# Editing a minibinder against molybdenum cofactor guanylyltransferase

The target is bacterial molybdenum cofactor guanylyltransferase.

Target sequence: MDKAMITKATSTHRRIAGIVLAGGQSSRMGTNKALLPYRGRPLVEHMMEKLRQAGCADVHISGEVPGYKGIPDTARFEGPARAMMGLMGHFRGKYDGYLFVPVDMPLLAPEALEALLRHESSAFYEGHPLPAFITSAPADYDGPSVKGALQAAGARAISLPERWEQGMANINTKEEWETIAS

Starting binder: NNEFYFWMLRQIIAYFMRRLRDSDDPEDRRFARRMAEMFLEEFREFREEYGGEEEERDEREFEEFLRRH

Computed backbone of the complex, before any changes:
């Protein structure tokens, strides 16, 4: 167990930006998924609340979500890694770290996010490049993958408790949505 | 796929229509109306390209709701 890497005292005064990755394809589906209602609220609001509950100082939306203030994705349609790098560049000097979640993980437990946030340095769950905690943006990373960005940031893969495994699912089909909404 | 996108649009439109109907705050009602109208236009455009009679009926029902509220 990595108990020495998690302390409550070390995360309470750092300014961590929570980021909902809502940018997507220019397709009608990609930009609208963030507004799909889940348990009485748009999905993007659920994800923002999870980041607040985890202890992020501020929460931002990456991408253009109708009706919400978002940060334009300057690397549009180039995937989440490019969006993350652009976002960290946009906020350079303002935060001690970033906690990224994709908008399509409605089952993600806030406790799983809080656990990442408590690490002293960049961390993610083994096998799941997102959600991602990054404390030191990789200066020269120019690749396409989130895993590559995490490696360049020196991020540590941590064990994923079984109770949080379901929360790492991206929900992408009507059947999946109906199953979790019932 | 097209079936999933129609389903998604229905969920979004219905949510904002309920919010328009149920909110006590005039500013929130205006927001909900704008959102419902925006997504109804998206639904209409997608229906014109990929939809059938079921989607045409849904569109008319959504339009009627917005006219009444």
């Amino acid at each position: 167990m990595d108990k020495a890497m998690i302390t409550k005292a070390t995360s309470t005064h750092r300014r961590i930006a929570g980021i909902v990755l809502a940018g997507g394809q220019s397709s009608r589906m990609g930009t609208n998924k963030a507004l799909l209602p889940y348990r009485g609220r748009p999905l993007v609001e659920h994800m923002m609340e999870k980041l607040r509950q985890a202890g992020c100082a501020d929460v931002h939306i990456s991408g253009e979500v109708p009706g919400y203030k978002g940060i334009p994705d300057t690397a549009r349609f180039e995937g989440p890694a490019r969006a993350m790098m652009g976002l960290m560049g946009h906020f350079r000097g303002k935060y001690d770290g970033y906690l990224f979640v994709p908008v399509d993980m409605p089952l993600l437990a806030p406790e799983a996010l809080e656990a990442l946030l408590r690490h002293e340095s960049s961390a993610f769950y083994e096998g799941h490049p997102l959600p991602a905690f990054i404390t030191s943006a990789p200066a020269d990373y120019d690749g396409p993958s989130v895993k590559g960005a995490l490696q360049a940031a020196g991020a540590r893969a941590i064990s994923l408790p079984e109770r949080w495994e379901q929360g790492m699912a991206n929900i992408n089909t009507k059947e999946e949505w109906e199953t979790i909404a019932s | 796929n097209n079936e999933f996108y129609f389903w998604m649009l229905r969920q979004i439109i219905a949510y904002f229509m309920r919010r328009l109907r149920d909110s006590d705050d005039p500013e929130d009602r205006r927001f909900a109306r704008r959102m419902a109208e925006m997504f109804l236009e998206e639904f209409r455009e997608f229906r014109e390209e990929y939809g059938g009679e079921e989607e045409e009926r849904d569109e008319r029902e959504f339009e009627e709701f917005l006219r009444r509220h």

All structures and binding effects described here are computed predictions, and none has been measured.

## Round 1: M8I and E42R

With M8I in the binder's first helix and E42R in its second, predicted affinity rises. Branched Ile8 keeps methionine's contacts with target Asn32 and Leu36 but gives up Met29 and Lys33. Position 42 trades a salt bridge with target Arg28 for a hydrogen bond to Asn32, and binder Glu45 also loses its bridge to Arg28. The new bond may outweigh these losses, though neither edit is tested alone. This design becomes the baseline.

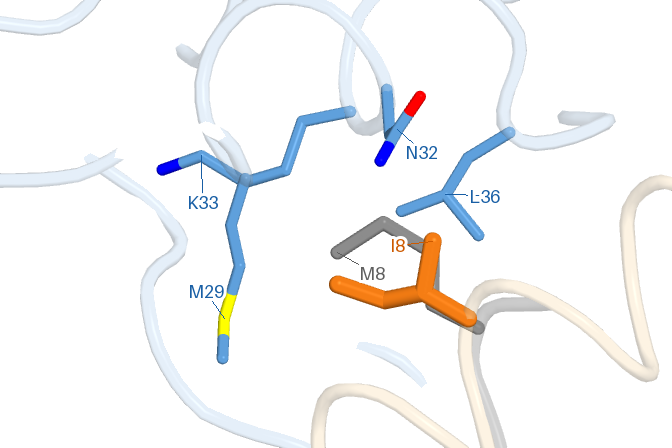
M8I beside target Met29, Asn32, Lys33 and Leu36, with the old side chain gray, the new one orange and target residues blue. These views use one predicted model apiece and draw its polar contacts as dashes; the discussion ignores those that don't recur across predictions.

## Round 2: F4K and Y15W

F4K and Y15W, both in the first helix, make predicted binding far weaker. In the baseline, binder Phe4 rests against target Asn172, Thr173, Lys174 and Trp177, while binder Tyr15 covers target Pro37 and Pro42. The variant cannot be placed reliably, so its contacts are unknown. Lysine may be repelled by Lys174, or tryptophan may fit the prolines poorly. Both edits are dropped.

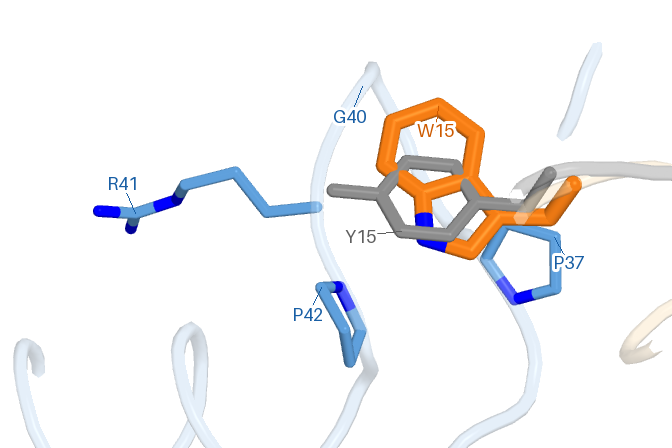
Y15W with target Pro37, Gly40, Arg41 and Pro42.

## Round 3: I12V and M35Y

Predicted affinity falls sharply with I12V and M35Y. One carbon shorter than isoleucine, binder Val12 keeps target Leu35 but loses Asn32. In the second helix, Tyr35 gains a hydrogen bond to the backbone of target Gly67 but gives up methionine's contact with target Leu35. The added bond apparently cannot repay the lost packing, and the baseline stands.

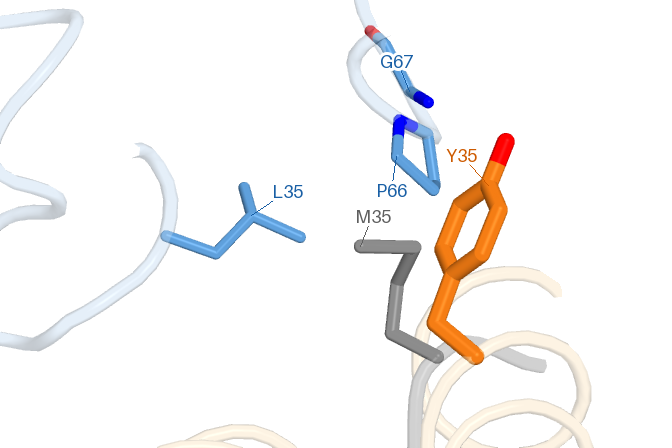
M35Y with target Leu35, Pro66 and Gly67.

## Round 4: F4M and F39Q

F4M and F39Q leave predicted binding about the same. Binder Met4 retains only target Thr173 and Lys174, while binder Gln39 keeps target Leu35 and loses Asn32 and Pro66. Gains elsewhere may compensate: binder Tyr15 hydrogen-bonds to the backbone of target Gly40, and binder Phe31 meets target Tyr68. Neither edit is carried forward.

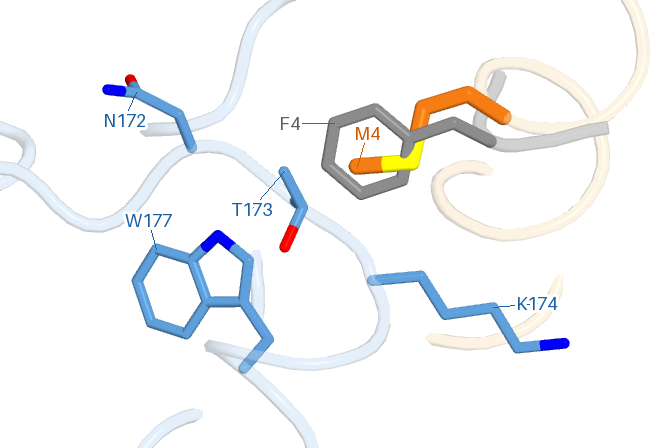
F4M with target Asn172, Thr173, Lys174 and Trp177.

## Round 5: N1Q and I12G

The N1Q and I12G variant greatly underperforms in silico. Gln1, at the binder's tip, picks up target Met29, but Gly12 has no side chain to reach target Asn32 and Leu35. Binder Gln11, Met35 and Phe39 each shed a contact too. Glycine probably leaves a cavity and may loosen the helix, so the damage could extend to its neighbors. The baseline is unchanged.

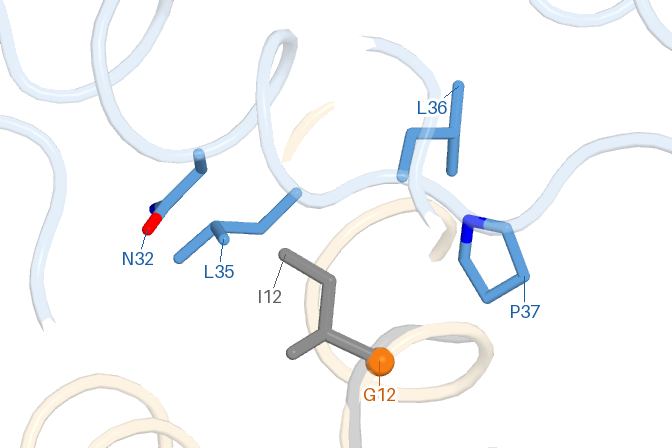
I12G with target Asn32, Leu35, Leu36 and Pro37.

## Round 6: F4N and R42A

Predicted binding is weaker after F4N and R42A. The binder's small, polar Asn4 only grazes target Asn172, Thr173 and Lys174 and misses Trp177, all of which phenylalanine covers. Binder Ala42 cannot supply arginine's hydrogen bond to target Asn32. Either loss could explain the decline, and the pair is set aside.

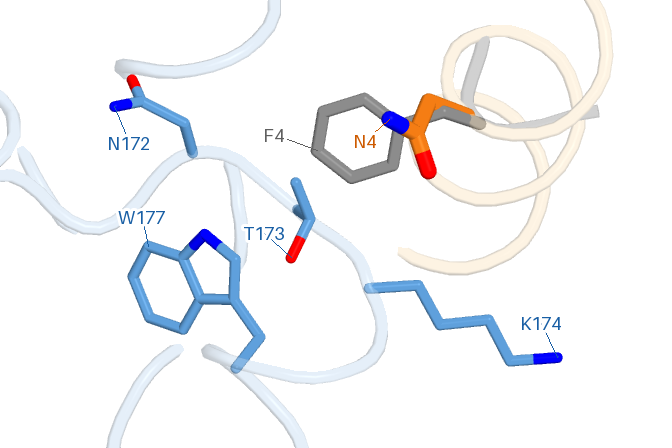
F4N with target Asn172, Thr173, Lys174 and Trp177.

## Round 7: M35W and M38I

When M35W and M38I enter the second helix, predicted affinity falls steeply. Binder Trp35 touches only target Pro66, where methionine also reaches Leu35 and Gly67, and binder Ile38 loses its predecessor's hold on Pro66. Together with round 3, this suggests that a flexible chain at position 35 follows the surface better than a rigid ring. Both methionines stay.

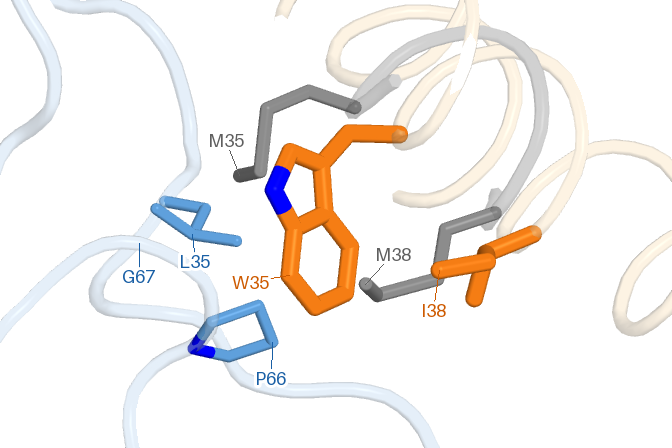
M35W and M38I with target Leu35, Pro66 and Gly67.

## Round 8: I8V and I12H

I8V with I12H gives much weaker predicted binding. The baseline's two isoleucines, a helical turn apart, together cover target Asn32, Leu35 and Leu36. No dependable bound structure emerges for the variant. Valine offers less surface, and histidine's polar ring may suit the target's leucines poorly, but these are inferences from chemistry alone. The edits are discarded.

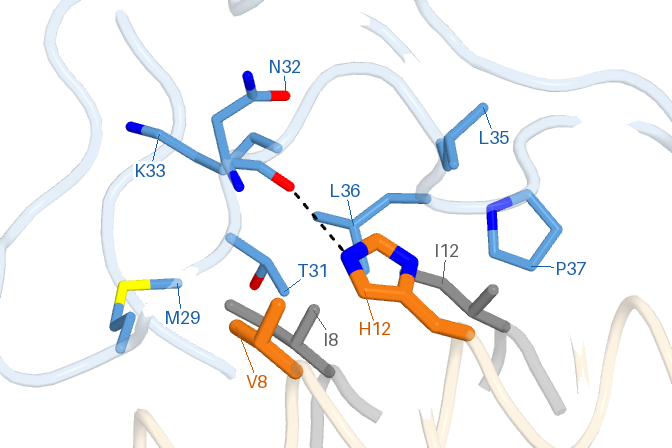
I8V and I12H with target residues including Asn32, Lys33, Leu35 and Leu36.

## Round 9: F4N and W7D

Combining F4N with W7D brings a large fall in predicted affinity. In the baseline, binder Trp7 lies against target Leu36, Lys174 and Trp177, sharing the last two with binder Phe4. Where the variant sits is uncertain. Replacing both rings with short polar groups probably removes much of the hydrophobic cover for this patch, which a negative charge near Lys174 would not restore. The baseline holds.

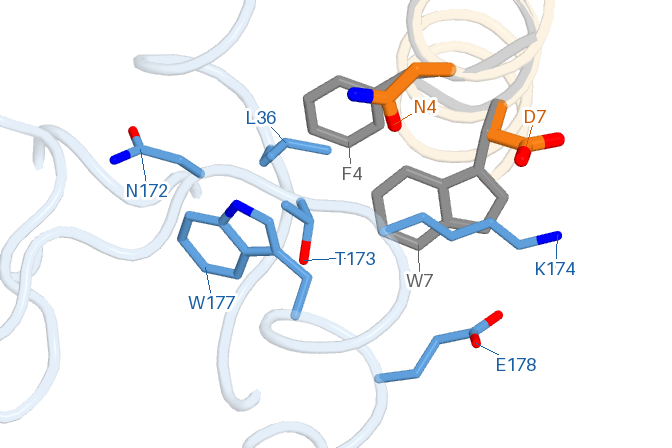
F4N and W7D, laid onto the earlier design's pose, with target residues including Leu36, Lys174 and Trp177.

## Round 10: I8M and Y15H

I8M and Y15H roughly match the baseline in silico. Restored to the binder, Met8 regains target Met29 and Lys33, while binder His15 touches target Pro37 and Pro42 as tyrosine does. Binder Arg19 forms a salt bridge with target Glu45, and binder Phe4 exchanges target Asn172 and Trp177 for Met29. Gains and losses may cancel, and Ile8 and Tyr15 are retained.

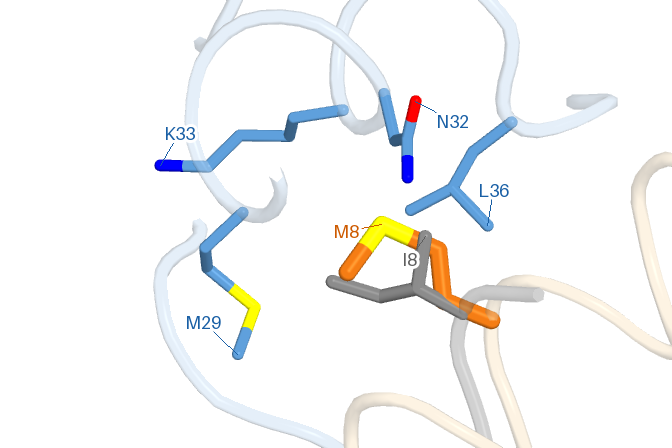
I8M with target Met29, Asn32, Lys33 and Leu36.

## Round 11: F4L and I8W

Predicted binding becomes far weaker with F4L and I8W. Binder Leu4 merely brushes target Lys174, losing the rest of phenylalanine's patch. Binder Trp8 keeps target Leu36 but swaps Asn32 for Lys33. Its bulk may keep the first helix from seating closely, although leucine's different shape could also contribute. Neither edit is kept.

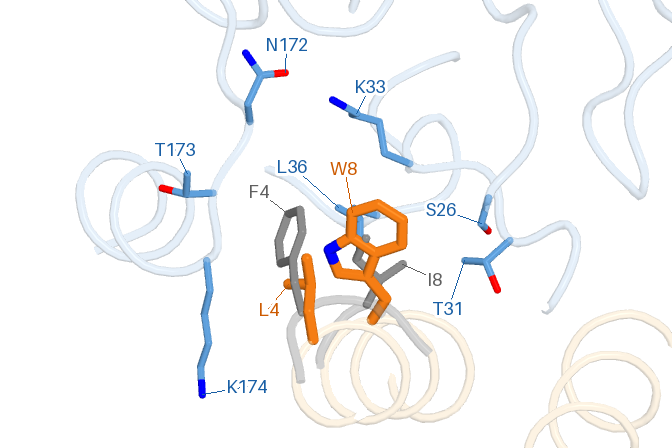
F4L and I8W with target residues including Lys33, Leu36 and Lys174.

## Round 12: W7L and I8W

The pairing of W7L and I8W underperforms in silico by a wide margin. Binder Leu7 holds none of tryptophan's contacts, and the binder shifts, with Trp8 now against target Thr31, Leu35, Leu36 and Pro37. Binder Phe4 slips off target Asn172 and Thr173. A large ring at position 8 seems a poor substitute for one at position 7, and the baseline remains.

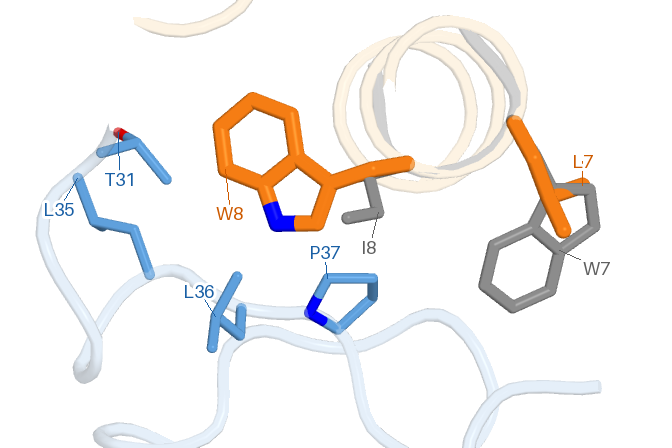
W7L and I8W, with the old binder laid onto the new pose, beside target Thr31, Leu35, Leu36 and Pro37.

## Round 13: F4I and Y5F

After F4I and Y5F, predicted affinity falls. Binder Ile4 retains only target Lys174, while binder Phe5 touches target Met29 just as tyrosine does. Binder Glu3 gains a salt bridge to Lys174. The reduced packing at position 4 is the likelier cause, though the missing hydroxyl at position 5 is not tested separately. Both edits are dropped.

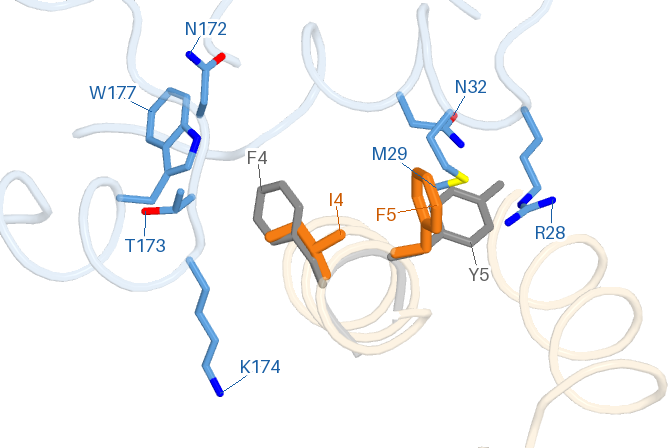
F4I and Y5F with target residues including Met29, Asn172, Lys174 and Trp177.

## Round 14: I8V and F39Y

I8V and F39Y yield weaker predicted binding. Binder Val8 keeps target Leu36 but no longer reaches Asn32. Binder Tyr39 preserves phenylalanine's contacts with target Asn32, Leu35 and Pro66 and adds a hydrogen bond to Asn32. That bond may not repay the cost of removing the hydroxyl from water, or of thinner packing at position 8. The baseline stays.

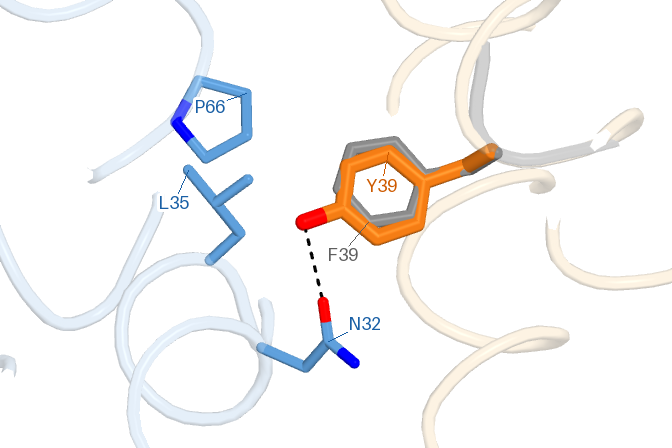
F39Y with target Asn32, Leu35 and Pro66.

## Round 15: Y5E and F39M

The Y5E and F39M variant outperforms the baseline in silico. Binder Glu5 still touches target Met29 and adds a hydrogen bond to Asn32, while binder Met39 keeps phenylalanine's partners. Binder Tyr15 now bonds to the backbone of target Gly40, and binder Arg42 lies against target Arg28 despite their like charges. The new bonds and methionine's flexibility may both help. This design becomes the baseline.

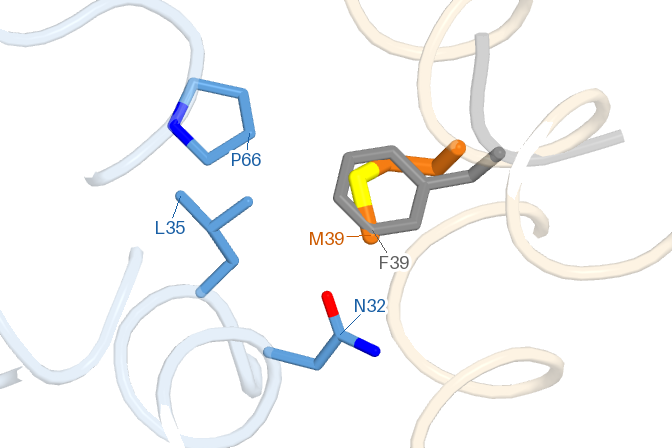
F39M with target Asn32, Leu35 and Pro66.

## Round 16: R42W and E45P

With R42W and E45P, predicted affinity falls. Binder Trp42 only skims target Met29, giving up arginine's contacts with Arg28, Asn32 and Pro66. Binder Glu45 pairs with target Arg28 again in this baseline, and proline removes that salt bridge and may distort the helix. Binder Glu5 also loses its bond to Asn32. These losses seem to outweigh any relief of charge repulsion, and neither edit is kept.

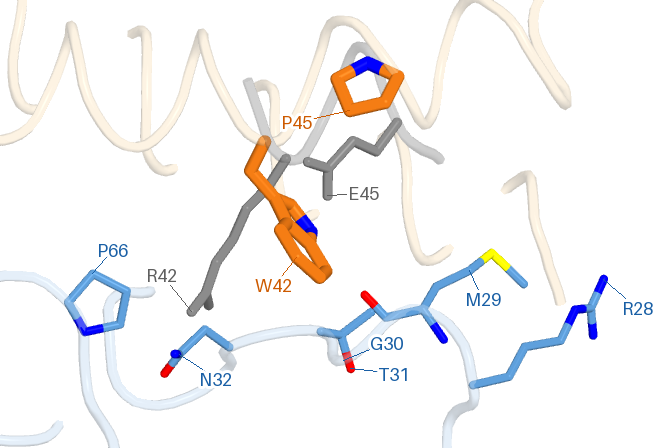
R42W and E45P with target residues including Arg28, Met29, Asn32 and Pro66.

## The final design

The best design is that of round 15, carrying Y5E, M8I, F39M and E42R. Its predicted binding is far stronger than the starting binder's, and its interface is modelled with confidence.

Final binder: NNEFEFWILRQIIAYFMRRLRDSDDPEDRRFARRMAEMMLERFREFREEYGGEEEERDEREFEEFLRRH

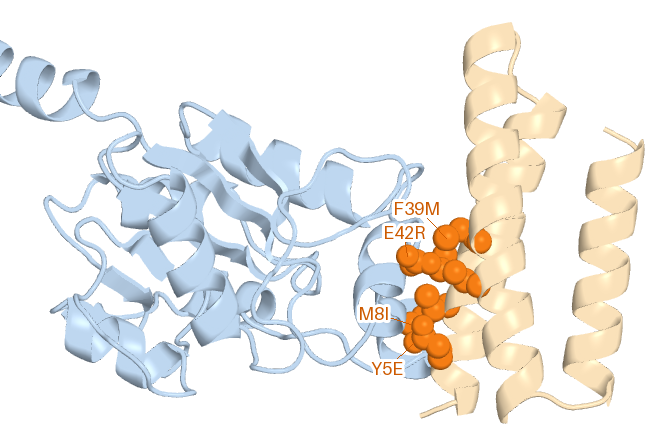
The whole final complex, with the target pale blue, the binder pale orange and side chains that differ from the start as orange spheres.

## What this target wants from a binder

Because edits come in pairs, preferences at single positions are inferences. On the binder's first helix, the predictions favor aromatic Phe4 and Trp7 against target Lys174 and Trp177, with methionine the only replacement at position 4 seen without a decline. They favor medium-sized hydrophobic chains over target Asn32, Leu35 and Leu36: isoleucine or perhaps methionine at position 8, and isoleucine at 12. Binder Tyr15 suits target Pro37 and Pro42, where histidine also appears tolerated.

On the second helix, the predictions favor flexible methionines at positions 35, 38 and 39, around target Leu35 and Pro66. Binder Glu5 and Arg42 supply hydrogen bonds to target Asn32, and binder Glu45 offers a negative charge to target Arg28.

The predictions disfavor short polar residues at binder positions 4 and 7, tryptophan at 8, smaller or polar residues at 12, and large rings at 35. Added hydrogen bonds accompany a gain in round 15, where the packing around target Asn32, Leu35 and Leu36 survives, but not in rounds 3 and 14, where it thins.